# Interface chemistry of a minibinder against a HIT domain-containing protein

This site on a HIT domain-containing protein asks a binder to satisfy several kinds of chemistry at once: a strand with backbone groups available for pairing, a helix that mixes hydrophobic and charged side chains, and histidine-bearing loops.

Target sequence: MGTLGAGPEEEILSPVLGQAPTHFLVVPKAHISSVAGVDESNQATVGHIFTVIAKLCKELELDSYRVVSNIGDQAGQSVPHLHFHVLSGRDMTWPPG

Starting minibinder, 81 residues: SNSSSSSSNDLLIILANAGSEEEAKKIVEIVKELIEEEKKEGKKPDAYDVDFEDGKVVIRPSNPDDDLEKAVKNMKEKLSQ

The predicted pose of the binder on its target:
Amino acid sequence: MGTLGAGPEEEILSPVLGQAPTHFLVVPKAHISSVAGVDESNQATVGHIFTVIAKLCKELELDSYRVVSNIGDQAGQSVPHLHFHVLSGRDMTWPPG
Amino acid sequence: SNSSSSSSNDLLIILANAGSEEEAKKIVEIVKELIEEEKKEGKKPDAYDVDFEDGKVVIRPSNPDDDLEKAVKNMKEKLSQ
């Protein structure tokens, strides 16, 4: 009969490195309006942003995170300067939004 | 199109809602290491200022232009929720 191994989860782990949700922004100094403004003249800056995200998350021991950048009013962009949200510290839902 | 050097434009700003002073200090150390790596690669990042308030970390160039400073303030307020 039953092989139910679902006991109560005894793992009460407060995120040691952050609050929930952990949230930071990585922003280029150069004015790029959004991802829609990326082209060959500024793509290296975007690559650098993602390198920084990966290094930060590794050093902060964030094993799971979501990277978000909004383009346009309907997607929730309220600051017309490219920025990437990094969100971590709890379950991230699907669908987003 | 060219991959023009963006030595002054490769500087990044980190805005973080850190859960503790320990996490905030770790973020600052990581960013300082990134800046030093850029200098070793021949890039010329601006001098940086670090701001700590209420668990927030802002790492920005010492001489931001007005538009960048305004964008940073708006983003910082969003992190405060």

All structures and effects on binding described here come from computation, not experiment. Each trial mutates the baseline, the best design so far, and its mutations carry forward only where stated. Residues belong to the binder unless labelled as target residues.

## The first helix and nearby strand

Trial 1 makes S6N/L34Q/P61S. S6 has no stable contact, L34 rests against target V52 and K55, and P61 against target K29. Following these mutations, the complex shows impaired predicted binding. The variant cannot be placed reliably, so lost hydrophobic packing is only a possible cause.

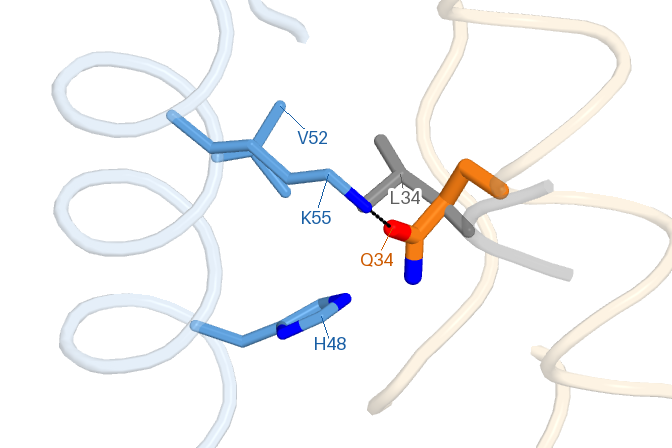
L34Q near target H48, V52 and K55, with the old side chain gray, the new one orange and target residues blue. These views use one predicted model apiece and draw its polar contacts as dashes; the text counts only contacts that most of the models share.

Trial 2 makes I13V/E23Q. I13 grazes target L25 and V26, and E23 grazes target T22 and L60. Swapped into the baseline, the pair leaves predicted binding about the same. The binder shifts, with V13 meeting target F24 and L56 and Q23 hydrogen-bonding to target T22, apparently for no net benefit.

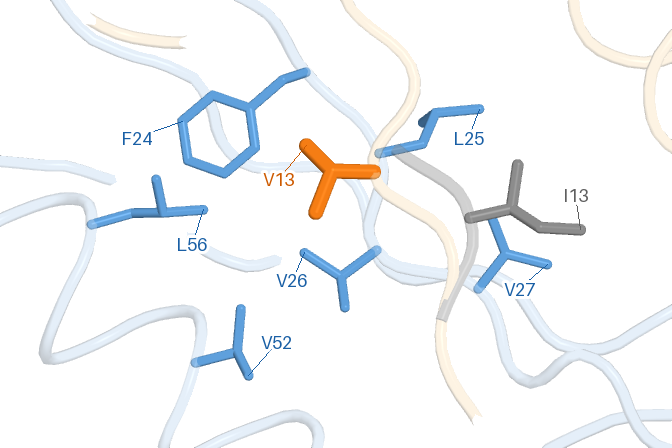
I13V among target F24, L25, V26 and L56.

Trial 3 makes L11F/K26R/D67E. L11 lightly touches target V27, P28 and K29, K26 lies against target L60, and D67 has no stable partner. With these mutations, modelled binding appears enhanced, and all three join the baseline. F11 contacts target V26, H48 and V52, R26 hydrogen-bonds to the backbone of target E59, and E67 to target H31 and H81. Glutamate's extra methylene probably brings the histidines within reach, though no mutation can be credited alone.

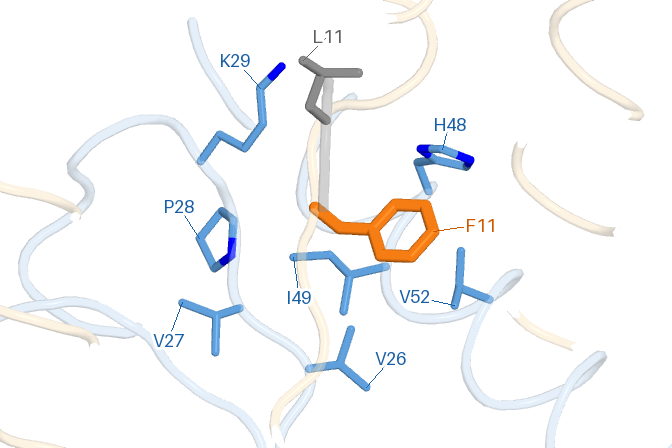
L11F near target V26, K29, H48 and V52.

## The helices and their flanking loops

Trial 4 makes I14W/F52L/M75V. I14 pairs its backbone with target L25, F52 grazes target I12, and M75 nestles among target L25, V27, V79, H81 and H83. Following the change, predicted binding is greatly impaired. W14 keeps the pairing, but V75 misses target V27 and H81, and E67 loses its hydrogen bond to that histidine. Valine may be too short for this pocket.

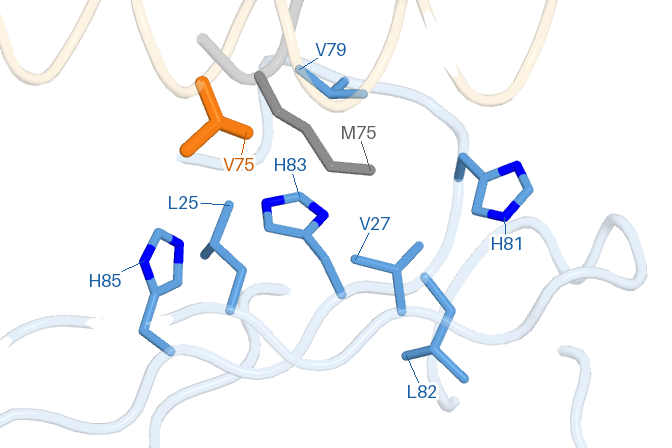
M75V among target L25, V27, V79, H81 and H83.

Trial 5 makes E38H/L79N. E38 brushes target H48, and L79 sits against target L25. Placed in the baseline, the pair sharply weakens computed binding. N79 makes no stable contact, and the binder moves, separating P61 from target K29. A polar amide is probably a poor partner for the target leucine.

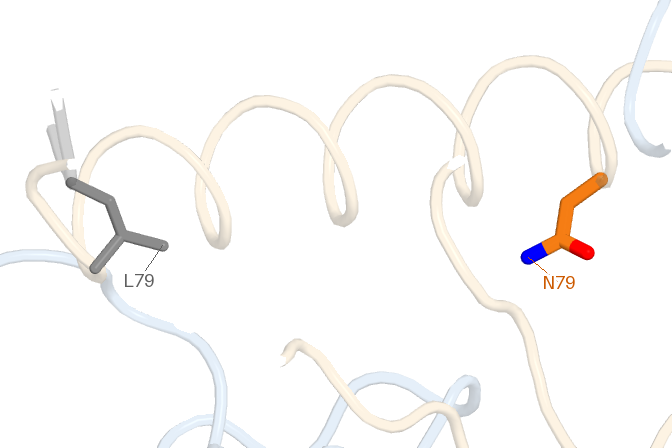
L79N, with the old binder laid onto the new pose.

Trial 6 makes E21Q/V31P. E21 contacts target L13, and V31 just reaches target L56. In their presence, predicted binding appears diminished. Both contacts vanish in a shifted pose, as does the backbone bond from G19 to target P21. Proline may distort the first helix.

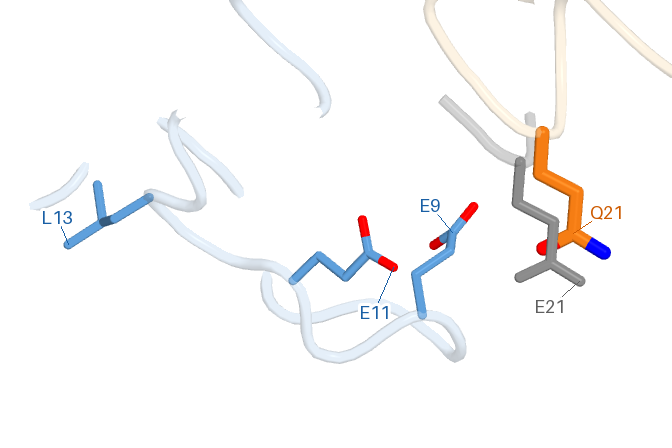
E21Q near target E9, E11 and L13.

Trial 7 makes N9K/S20I/D46N. N9 has a backbone hydrogen bond with target K29, D46 forms a salt bridge to the same lysine, and S20 has no stable partner. Following these mutations, the complex is predicted to bind far more weakly. No reliable pose emerges, but removing an acid and adding a base could disfavor the approach to target K29.

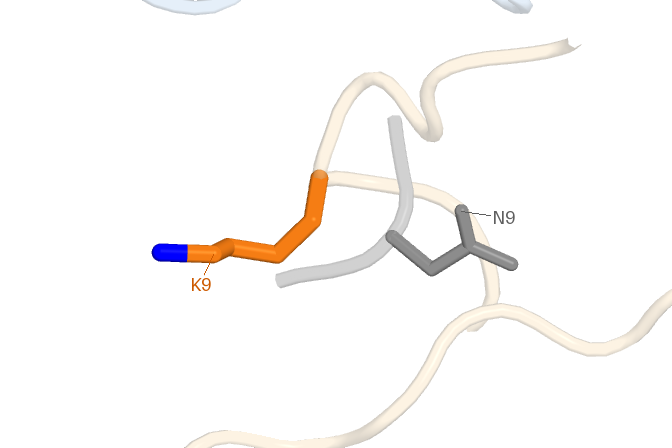
N9K, with the variant laid onto the earlier design's pose.

Trial 8 makes F52Y/E67M/L68D. F52 grazes target I12, E67 hydrogen-bonds to target H31 and H81, and L68 leans on target K29. Swapped in, the set severely impairs modelled binding. The pose changes, D68 has no stable contact, and M67 touches target K29 and H81 without either hydrogen bond. Losing both polar bonding and leucine packing probably contributes.

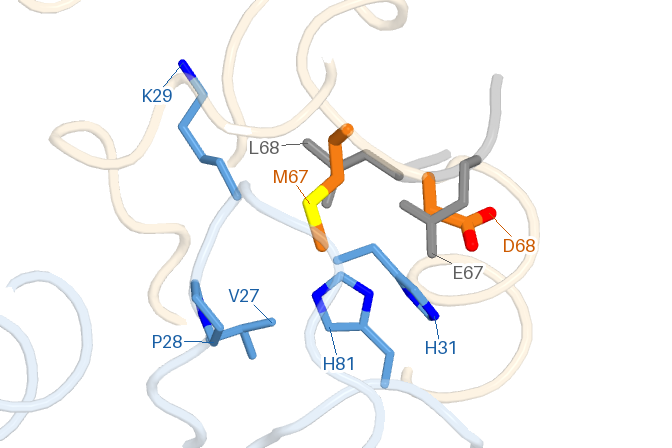
E67M/L68D near target K29, H31 and H81, with the old binder laid onto the new pose.

## The pairing strand and its entry loop

Trial 9 makes L12N/G19P. L12 pairs its backbone with target V27 and packs against it, while G19 has a backbone bond to target P21. With this pair present, predicted binding appears enhanced, and both enter the baseline. P19 loses its contact, but in the shifted pose N12 meets target V26 and I49 and hydrogen-bonds to target H48. F11 trades its earlier packing for a backbone bond to target K29, and I14 reaches target L56. The strand may now lie in a more favorable register.

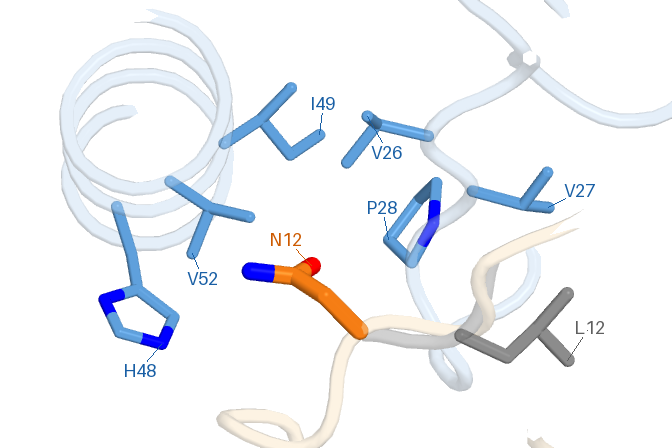
L12N near target V26, V27, H48 and I49.

Trial 10 makes I13F/R26S. I13 now pairs with and packs against target V27, and R26 bonds to the backbone of target E59. Following the change, computed binding falls steeply. F13 retains its contacts, but S26 only brushes target L60, and F11 loses its backbone bond to target K29. Serine probably lacks the reach, although phenylalanine's bulk may also matter.

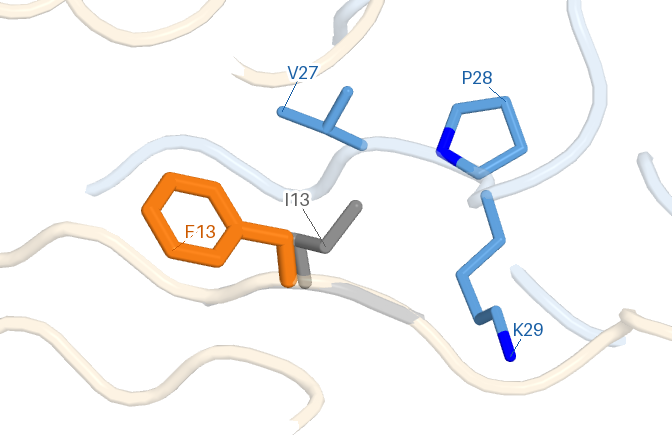
I13F beside target V27, P28 and K29.

Trial 11 makes I14T/A16I. I14 lies against target V26 and L56, and A16 against target F24. Introduced into the baseline, the pair greatly reduces predicted binding. T14 and I16 instead form backbone bonds with target L25 and H23, respectively, and N12 loses its bond to target H48. Changing the size and polarity of this face seems to make the strand slip.

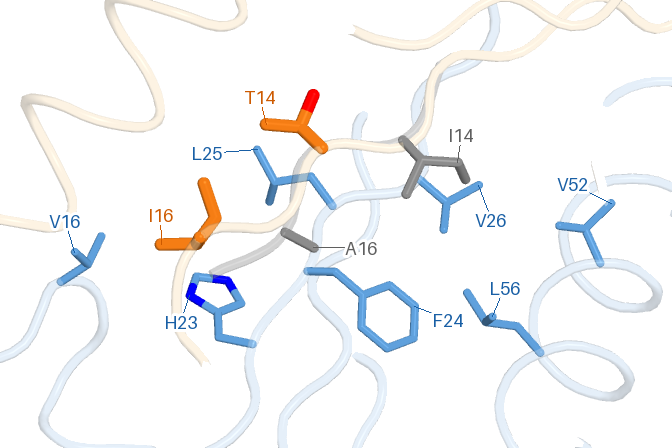
I14T/A16I near target H23, F24, L25, V26 and L56.

Trial 12 makes I13W/N17R. I13 pairs with target V27, while N17 bonds to the backbone of target H23 through both backbone and side chain. With these mutations, modelled binding appears much diminished. Both backbone pairings persist, but R17 lacks the side-chain bond. So small a change in contacts does not fully explain the result.

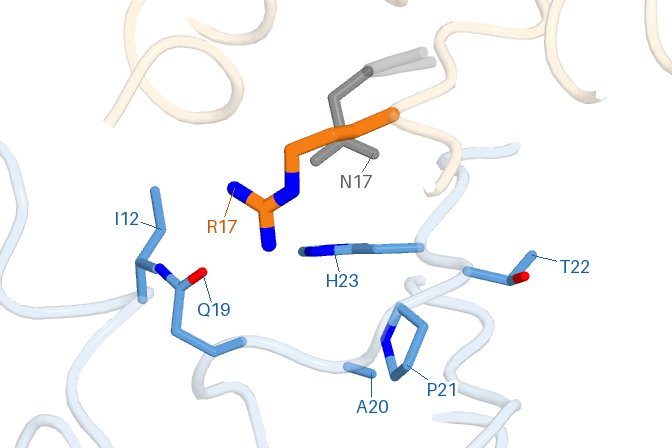
N17R near target P21, T22 and H23.

Trial 13 makes F11Y/R26H/K78V. F11 and R26 bond to the backbones of target K29 and E59, respectively, and K78 skims a patch including target S78 and V79. Following these mutations, the complex shows heavily impaired predicted binding. Y11 moves onto target V26, H48 and V52, H26 rests on target L60 without the hydrogen bond, and I13 unpairs from target V27. Disturbed strand pairing is a plausible cause.

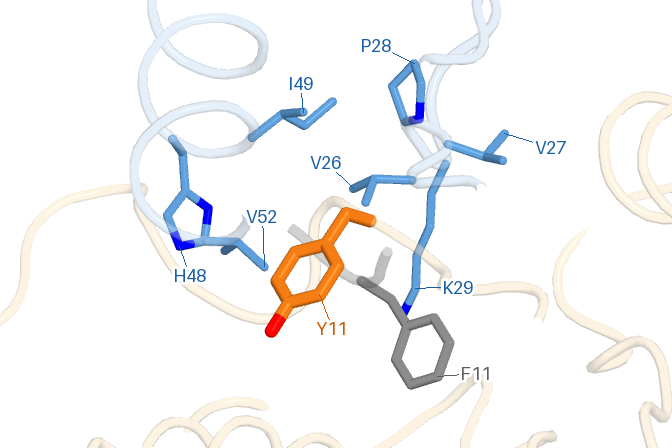
F11Y near target V26, K29, H48 and V52, with the old binder laid onto the new pose.

## Around the target's histidines

Trial 14 makes I27L/E67H. I27 grazes target L60, and E67 hydrogen-bonds to target H31. Swapped into the baseline, the pair strongly impairs computed binding. Both positions keep their contacts, leaving no clear local explanation, but the binder shifts and F11 and N12 lose their hydrogen bonds.

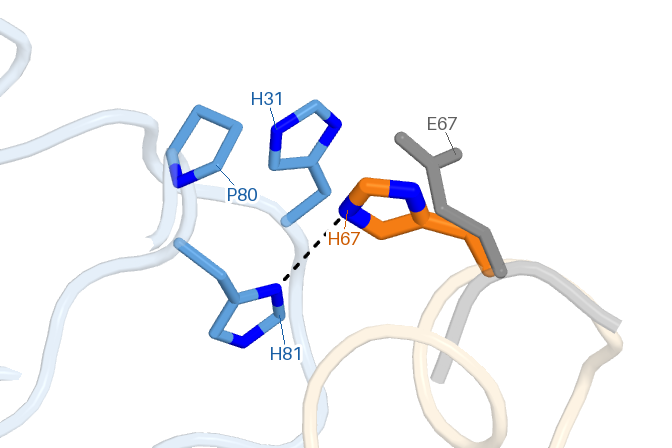
E67H near target H31, P80 and H81, with the old binder laid onto the new pose.

Trial 15 makes D46S/M75F. D46 forms the salt bridge to target K29, and M75 occupies its pocket beside target H81. With both mutations, predicted binding appears greatly diminished. The salt bridge disappears, F75 misses target H81, and the pose changes. Lost charge pairing, a rigid ring in place of a flexible chain, or both could be responsible.

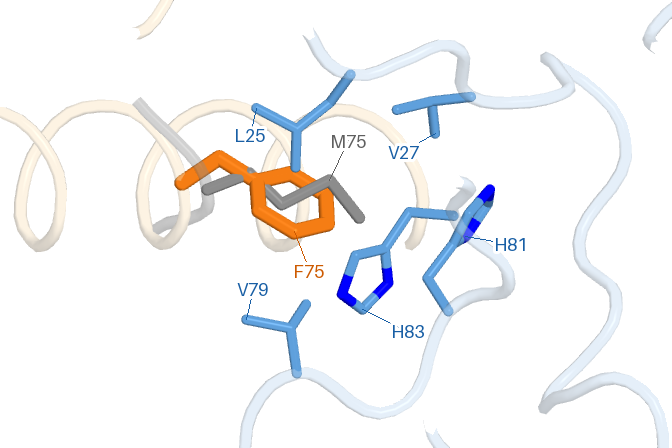
M75F among target L25, V27, V79, H81 and H83, with the old binder laid onto the new pose.

Trial 16 makes N12P/E41A. N12 contacts target V26 and I49 and hydrogen-bonds to target H48, while E41 has no stable partner. Following the change, predicted binding improves greatly, and both mutations are kept. P12 lies against target V26 and V52, F11 exchanges its backbone bond for contact with target V52, and D10 and I13 reach target K29. Proline may stiffen the loop against this hydrophobic patch. A41 makes no stable contact, but an indirect contribution remains possible.

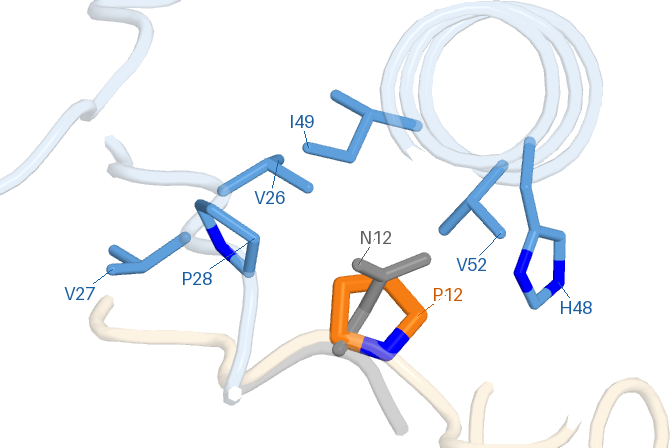
N12P near target V26, H48, I49 and V52.

## The whole interface

The best design overall comes from trial 16 and carries L11F/L12P/G19P/R26 in place of K26, together with E41A/D67E.

Final sequence: SNSSSSSSNDFPIILANAPSEEEAKRIVEIVKELIEEEKKAGKKPDAYDVDFEDGKVVIRPSNPDDELEKAVKNMKEKLSQ

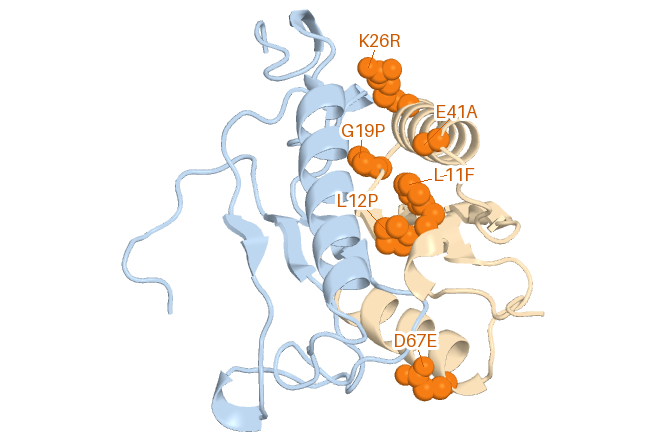
The final complex, with the target pale blue, the binder pale orange and side chains that differ from the start as orange spheres.

The predictions favor a strand whose I13 and L15 backbones pair with target V27 and L25, with nonpolar I14 and A16 facing target F24, V26 and L56. Ahead of it, F11 and P12 cover target V52. The first helix supplies hydrophobic I30 and L34 around target L56, the long hydrogen-bond donor R26 for the backbone of target E59, and acidic E37 for target K55. Elsewhere, they favor acidic D46 for target K29, glutamate at position 67 for target H31 and H81, and flexible, hydrophobic M75 in the adjoining pocket.

Because mutations come in groups, the warnings are tentative. The predictions disfavor aromatics at binder position 13, shorter side chains at 26, proline within the first helix, loss of the acid at 46 or 67, valine or phenylalanine at 75, and polar replacements for I14, L34, L68 or L79.